# Mutational analysis of a minibinder against a DUF3077 domain-containing protein

Target sequence: MLKIVPDPPLLSTDSPHCLEDILVHAGEHLACALAVGQQAVLLHPDRHGQALVRTALHEMETARWRVEQALACVQVAH

Starting binder sequence: SKAAALESTLDQLFASLAQVVALVGESYALIQKVEAEEGDEELAEEKKAAIIADFKKKAAKIRKKIIKSINEIKSIFKN

This is the structural model for those sequences.
């Protein structure tokens, strides 16, 4: 019975896989928030309500872009 | 650790994004109140524009925190 020993938990929390998992999770949250916000814009008949929601979407898109850039850096550097 | 710093910064970023979302809700409620109470269409539009201007001012303050968090993420991945 010679099974591969599971990955040791001794590796640094700064491993590329750990950082990648953190960034992927953050990106998934942002994608969900953006999808909900885009639907909220479509459901608002009032241009003032749409303007408020679009402002929040802009901030979320900026955050998503930075997370995506960081993820690309982690995936290249591995 | 980079992972701990990244998680902390992302928590701050999401808290700031939640503040913007809360501000949207507060500002929209004020707009809806103007719609319900103000019969003069021109005055109602003026009041709504003022609410949106105030929203943008407060959102700009939150944006400064968001930019700080974004810059922290960038620096985590520098050598």
């Amino acid at each position: 019975m010679l099974k591969i020993v599971p990955d040791p938990p001794l590796l640094s929390t700064d491993s590329p896989h750990c950082l990648e998992d953190i960034l992927v999770h953050a990106g998934e949250h942002l994608a969900c928030a953006l999808a909900v916000g885009q639907q909220a814009v479509l459901l608002h008949p009032d241009r003032h309500g749409q303007a408020l929601v679009r402002t929040a979407l802009h901030e979320m898109e900026t955050a998503r872009w930075r997370v995506e850039q960081a993820l690309a850096c982690v995936q290249v550097a591995h | 650790s980079k992972a701990a710093a990244l998680e902390s910064t992302l928590d701050q970023l999401f808290a700031s994004l939640a503040q913007v979302v809360a501000l949207v809700g507060e500002s929209y409620a004020l707009i809806q109140k103007v719609e319900a109470e103000e019969g003069d269409e021109e005055l109602a539009e003026e009041k709504k524009a003022a609410i949106i201007a105030d929203f943008k001012k407060k959102a700009a303050k939150i944006r400064k925190k968001i930019i700080k968090s974004i810059n922290e993420i960038k620096s985590i991945f520098k050598n």

All structures and mutational effects described here come from computation rather than experiment.

## Round 1

Combining S1Y, Y28S and I52T in the starting binder is predicted to be severely damaging. Originally, binder Y28 hydrogen-bonds to target H44 and packs against target G49 and L52, binder I52 rests on target H48, and binder S1 is peripheral. The variant cannot be placed reliably, perhaps because two packing residues become smaller and more polar.

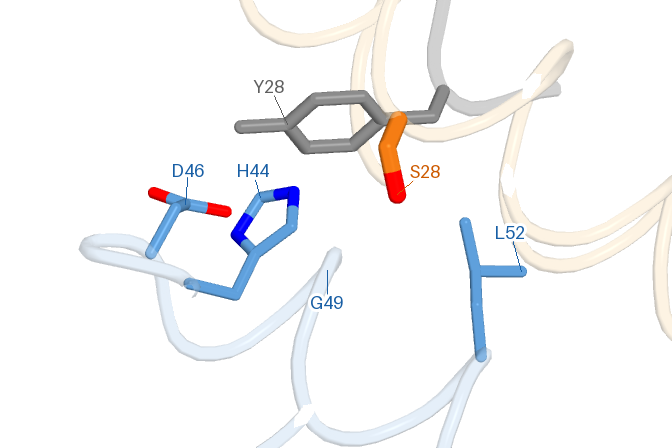
Y28S, with the old side chain gray, the new one orange, and target H44, D46, G49 and L52 blue. Only one of the repeated predictions is pictured each time, with dashes for its possible hydrogen bonds; the discussion ignores those that don't recur across predictions.

## Round 2

K2Y, F14V and Y28V, again in the starting design, are predicted to be highly damaging. Binder K2 had contacted target D14, while binder F14 covered the nonpolar target residues A26 and L30. No dependable complex emerges; valine may be too short to replace either aromatic ring.

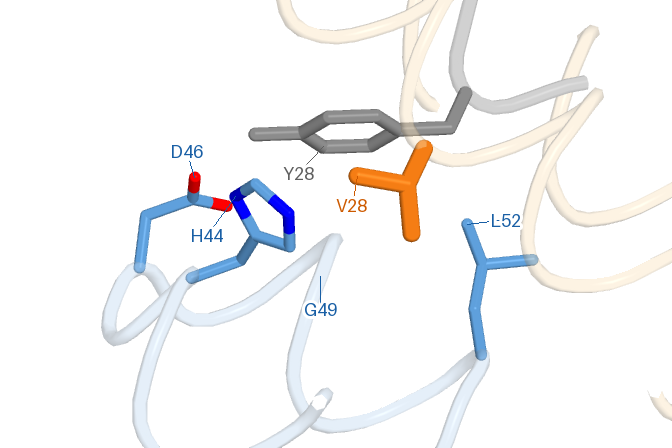
Y28V beside target H44, D46, G49 and L52.

## Round 3

A49D alone is predicted to be strongly advantageous. The alanine, in the binder's second helix, has no stable partner, whereas aspartate forms a salt bridge with target R47 and a hydrogen bond to target H48. Binder E45 also pairs with that arginine, and binder E35 no longer lies near the like-charged target D46. Better charge complementarity probably explains the gain, and this variant becomes the baseline.

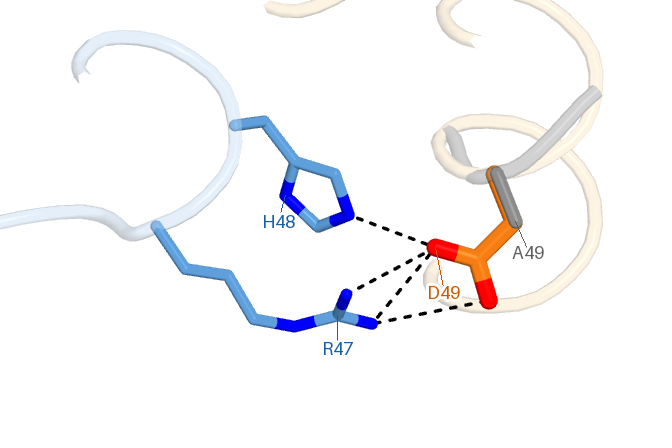
A49D beside target R47 and H48.

## Round 4

The single mutation L10V is predicted to be severely damaging. Leucine in the first helix packs against target A26, which valine only grazes, and binder I70 and I73 also lose contacts. Hydrophobicity alone seems insufficient here: the site probably needs leucine's reach, and valine is also less suited to a helix.

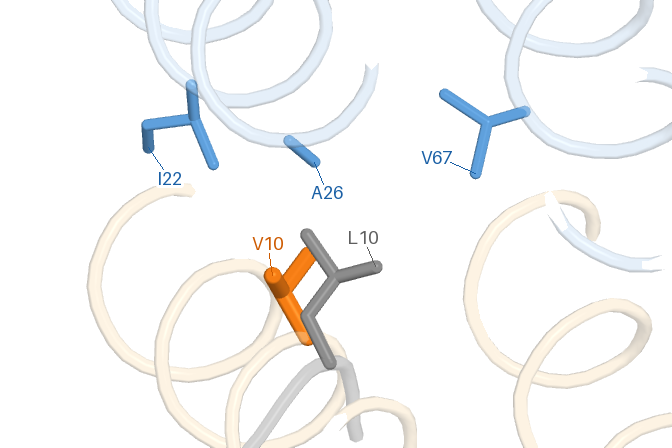
L10V among target I22, A26 and V67.

## Round 5

Together, D49E, F55K and I70A are predicted to be very damaging. Glutamate fails to keep the aspartate's polar bonds, lysine largely gives up phenylalanine's packing on target L52 and T55, and alanine retains little of isoleucine's contact with target T62 and R66. Three sites on the second helix weaken at once, so their contributions cannot be separated.

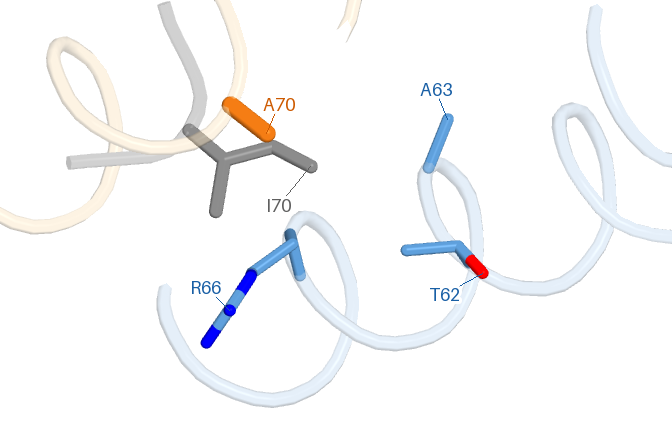
I70A opposite target T62, A63 and R66.

## Round 6

The set L17A, I52M and F55S is predicted to be highly damaging. In the baseline, binder L17 lies against target E59 and M60, while binder I52 and F55 both meet target L52. The variant has no trustworthy placement, plausibly because alanine and serine remove so much nonpolar surface.

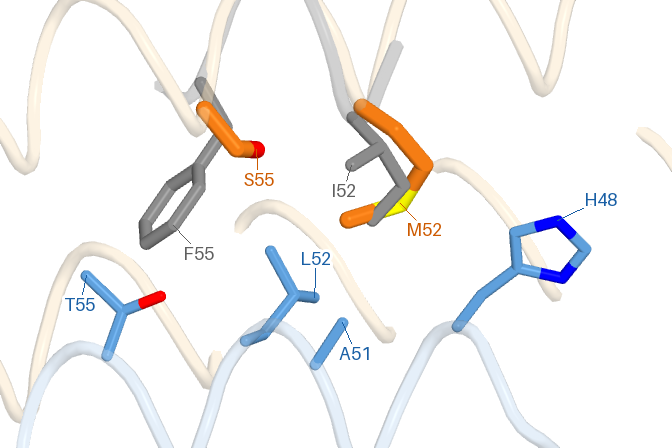
I52M and F55S, superposed on the earlier pose, with target H48, A51, L52 and T55.

## Round 7

For Y28S, K48N and F77I, the predicted effect is strongly damaging. Serine only brushes the tyrosine's former partners, and asparagine scarcely reaches target H48, where lysine had packed. Of phenylalanine's contacts with target L19, L23, A70 and V74, isoleucine keeps only the last. The unmutated binder D49 also loses its polar bonds, which may compound the loss.

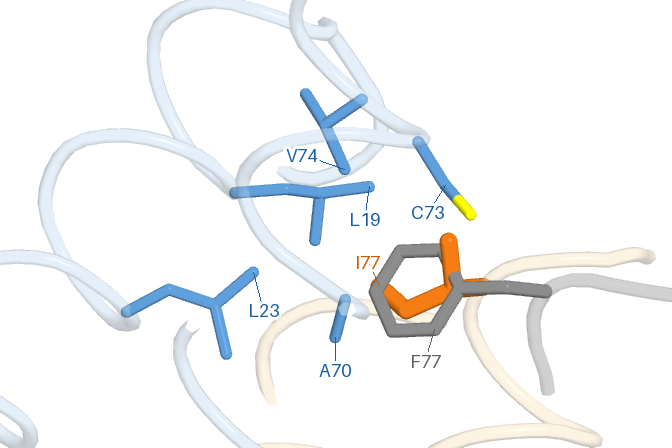
F77I among target L19, L23, A70 and V74.

## Round 8

A3L, Y28I and D49N are jointly predicted to be severely damaging. Binder A3 had touched target T13, but the new contacts are too uncertain to describe. Likely liabilities are the missing tyrosine ring and the neutral asparagine, which cannot form a salt bridge with target R47.

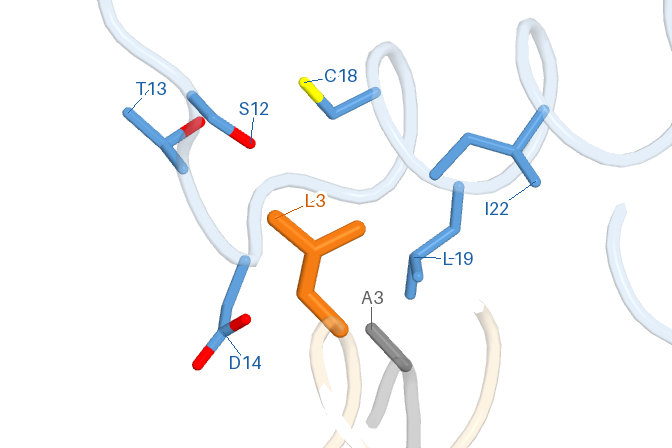
A3L near target T13, D14, L19 and I22.

## Round 9

Introducing K2N, E45R and D49K is predicted to be very damaging. The mutations replace the lysine beside target D14 and turn both acidic partners of target R47 positive. Repulsion is a reasonable explanation, although no reliable complex is available to confirm it.

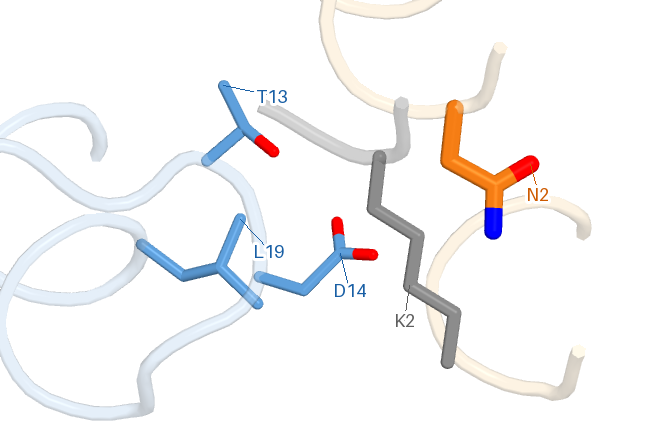
K2N, superposed on the earlier pose, near target T13, D14 and L19.

## Round 10

The pair I52L and I70L is predicted to be advantageous. Binder L52 keeps the contacts with target H48 and L52 and adds target A51. Binder L70 keeps target T62 and R66, adding packing on target A63 and a backbone hydrogen bond with the arginine. Leucine's branching apparently fits better at one or both sites, and both mutations join the baseline.

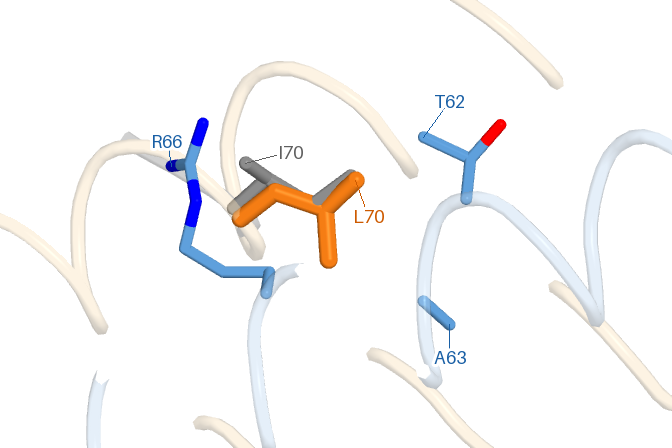
I70L opposite target T62, A63 and R66.

## Round 11

K48N, F55Y and L70H are predicted to be highly damaging in combination. The replaced residues had packed around target H48, T55 and A63, respectively. No convincing pose results, possibly because a hydroxyl and an imidazole are costly to bury where nonpolar side chains sat.

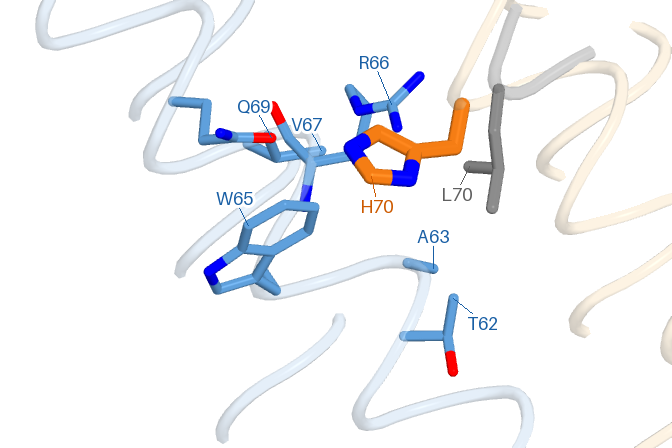
L70H, superposed on the earlier pose, with target T62, A63, R66 and V67.

## Round 12

With I31T, K74E and F77V, the predicted effect is advantageous. Glutamate replaces a like-charged lysine beside target R66 and forms a salt bridge. Threonine loosens the contact with target H48, while valine keeps target A70 and V74 but releases target L19 and L23. The charge reversal is a plausible cause, though it is not isolated. All three mutations enter the baseline.

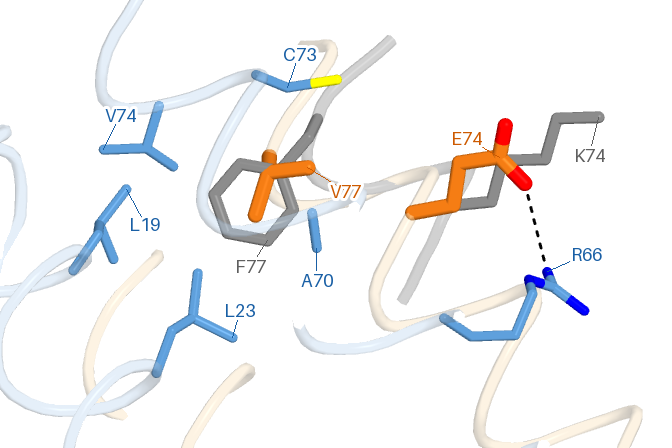
F77V and K74E with target L19, L23, R66, A70 and V74.

## Round 13

L10Y, V24M and D49E together are predicted to be damaging. Tyrosine loses leucine's contact with target A26 and finds no lasting alternative. Methionine extends valine's packing on target L52 and V53 to target A56, and glutamate this time preserves the bonds to target R47 and H48. The contacts therefore point tentatively to binder position 10, consistent with round 4.

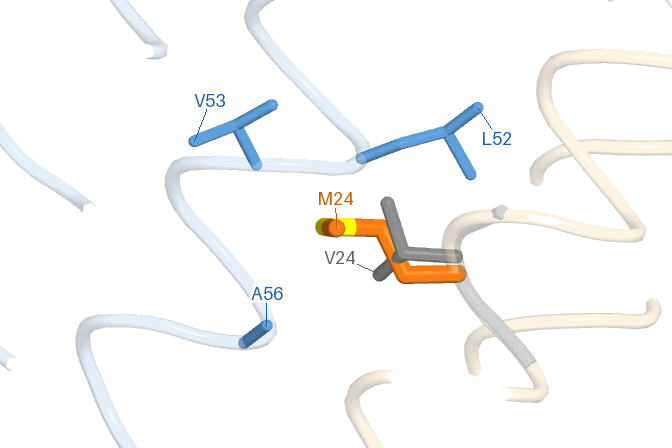
V24M against target L52, V53 and A56.

## Round 14

A3P, L30K and N71D are predicted to be tolerated, with essentially no net change. Proline packs on target L19, which alanine only skimmed, and binder position 30 stays out of steady contact. Aspartate turns asparagine's hydrogen bond with target R66 into a salt bridge. These contacts do not explain the lack of benefit, and the baseline is retained.

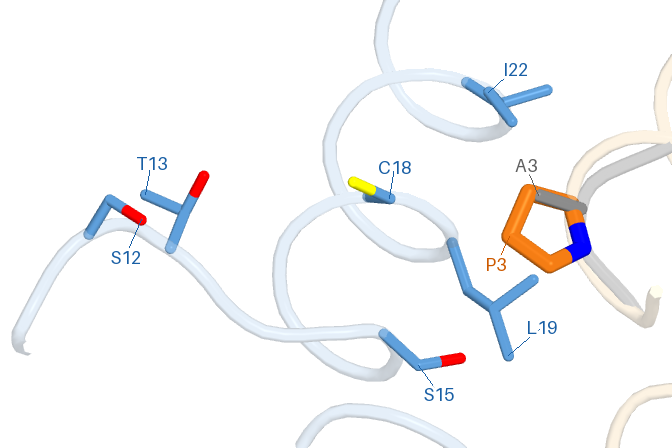
A3P near target T13, C18, L19 and I22.

## Round 15

Pairing L17Y with Y28V is predicted to be severely damaging. The new tyrosine keeps leucine's packing, reaches target A63 and hydrogen-bonds to the backbone of target E59, yet binder L13 and I66 lose contact with those same residues, suggesting crowding. Valine meanwhile forfeits packing on target G49 and a hydrogen bond to target D46.

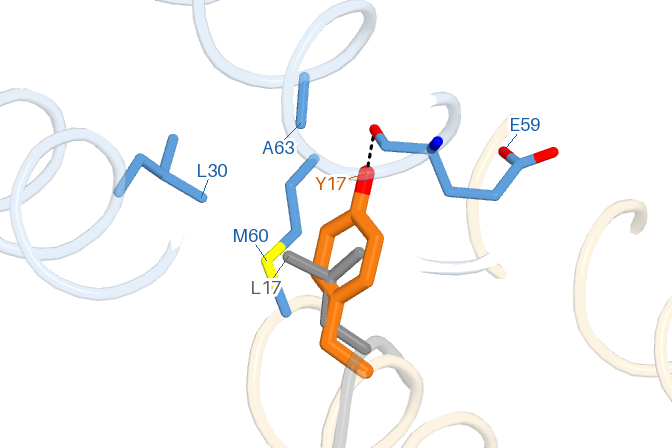
L17Y among target L30, E59, M60 and A63.

## Round 16

The combination D49L, F55Y and E74Q is predicted to be damaging. The replaced acids' salt bridges to target R47 and R66 disappear, and the binder sits differently, with its residue 55 moving from target L52 and T55 to target V36, A40 and V53. The charge pairs may thus help to position the helices.

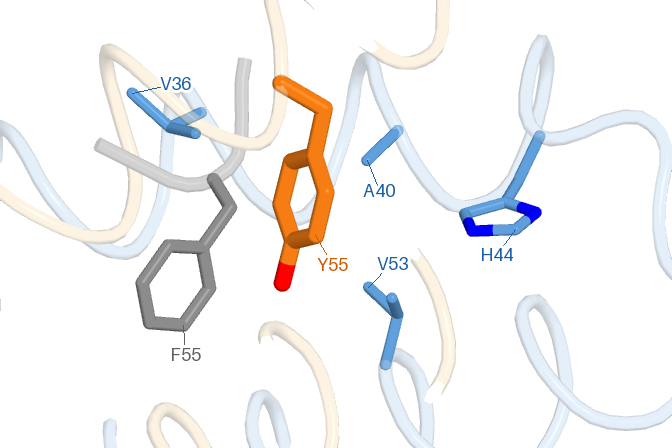
F55Y, with the old binder superposed on the new pose, near target V36, A40, H44 and V53.

## The resulting design

The best design is the round 12 baseline, carrying I31T, A49D, I52L, I70L, K74E and F77V. It is predicted to be far better than the start, with a confidently modelled interface.

Final sequence: SKAAALESTLDQLFASLAQVVALVGESYALTQKVEAEEGDEELAEEKKDAILADFKKKAAKIRKKIIKSLNEIESIVKN

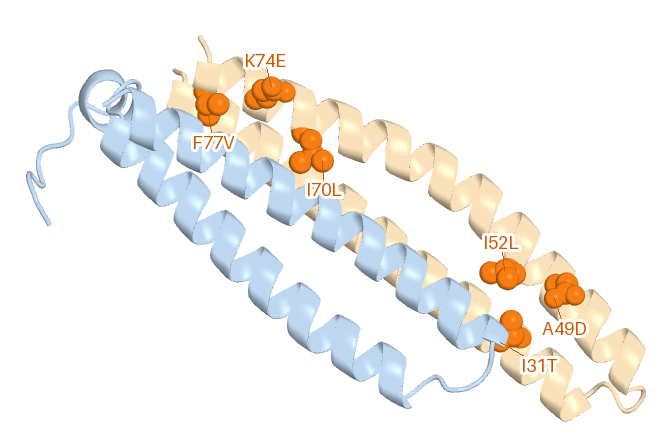
The final complex, with the target pale blue, the binder pale orange and the mutated side chains as orange spheres.

On the binder's first helix, the predictions favor leucine at 10 and 17 and aromatic rings at 14 and 28, although only position 10 is tested alone. On the second, they favor leucine at 52 and 70 and phenylalanine at 55, while valine can suffice at 77. Acidic residues flank this packing: binder E45 and D49 face target R47, and binder E74 faces target R66. The aspartate has the most direct support.

The predictions argue against shrinking the central packing residues, placing tyrosine at binder positions 10, 17 or 55, and neutralizing or reversing the acids opposite the target's arginines, though most of this evidence comes from combined mutations.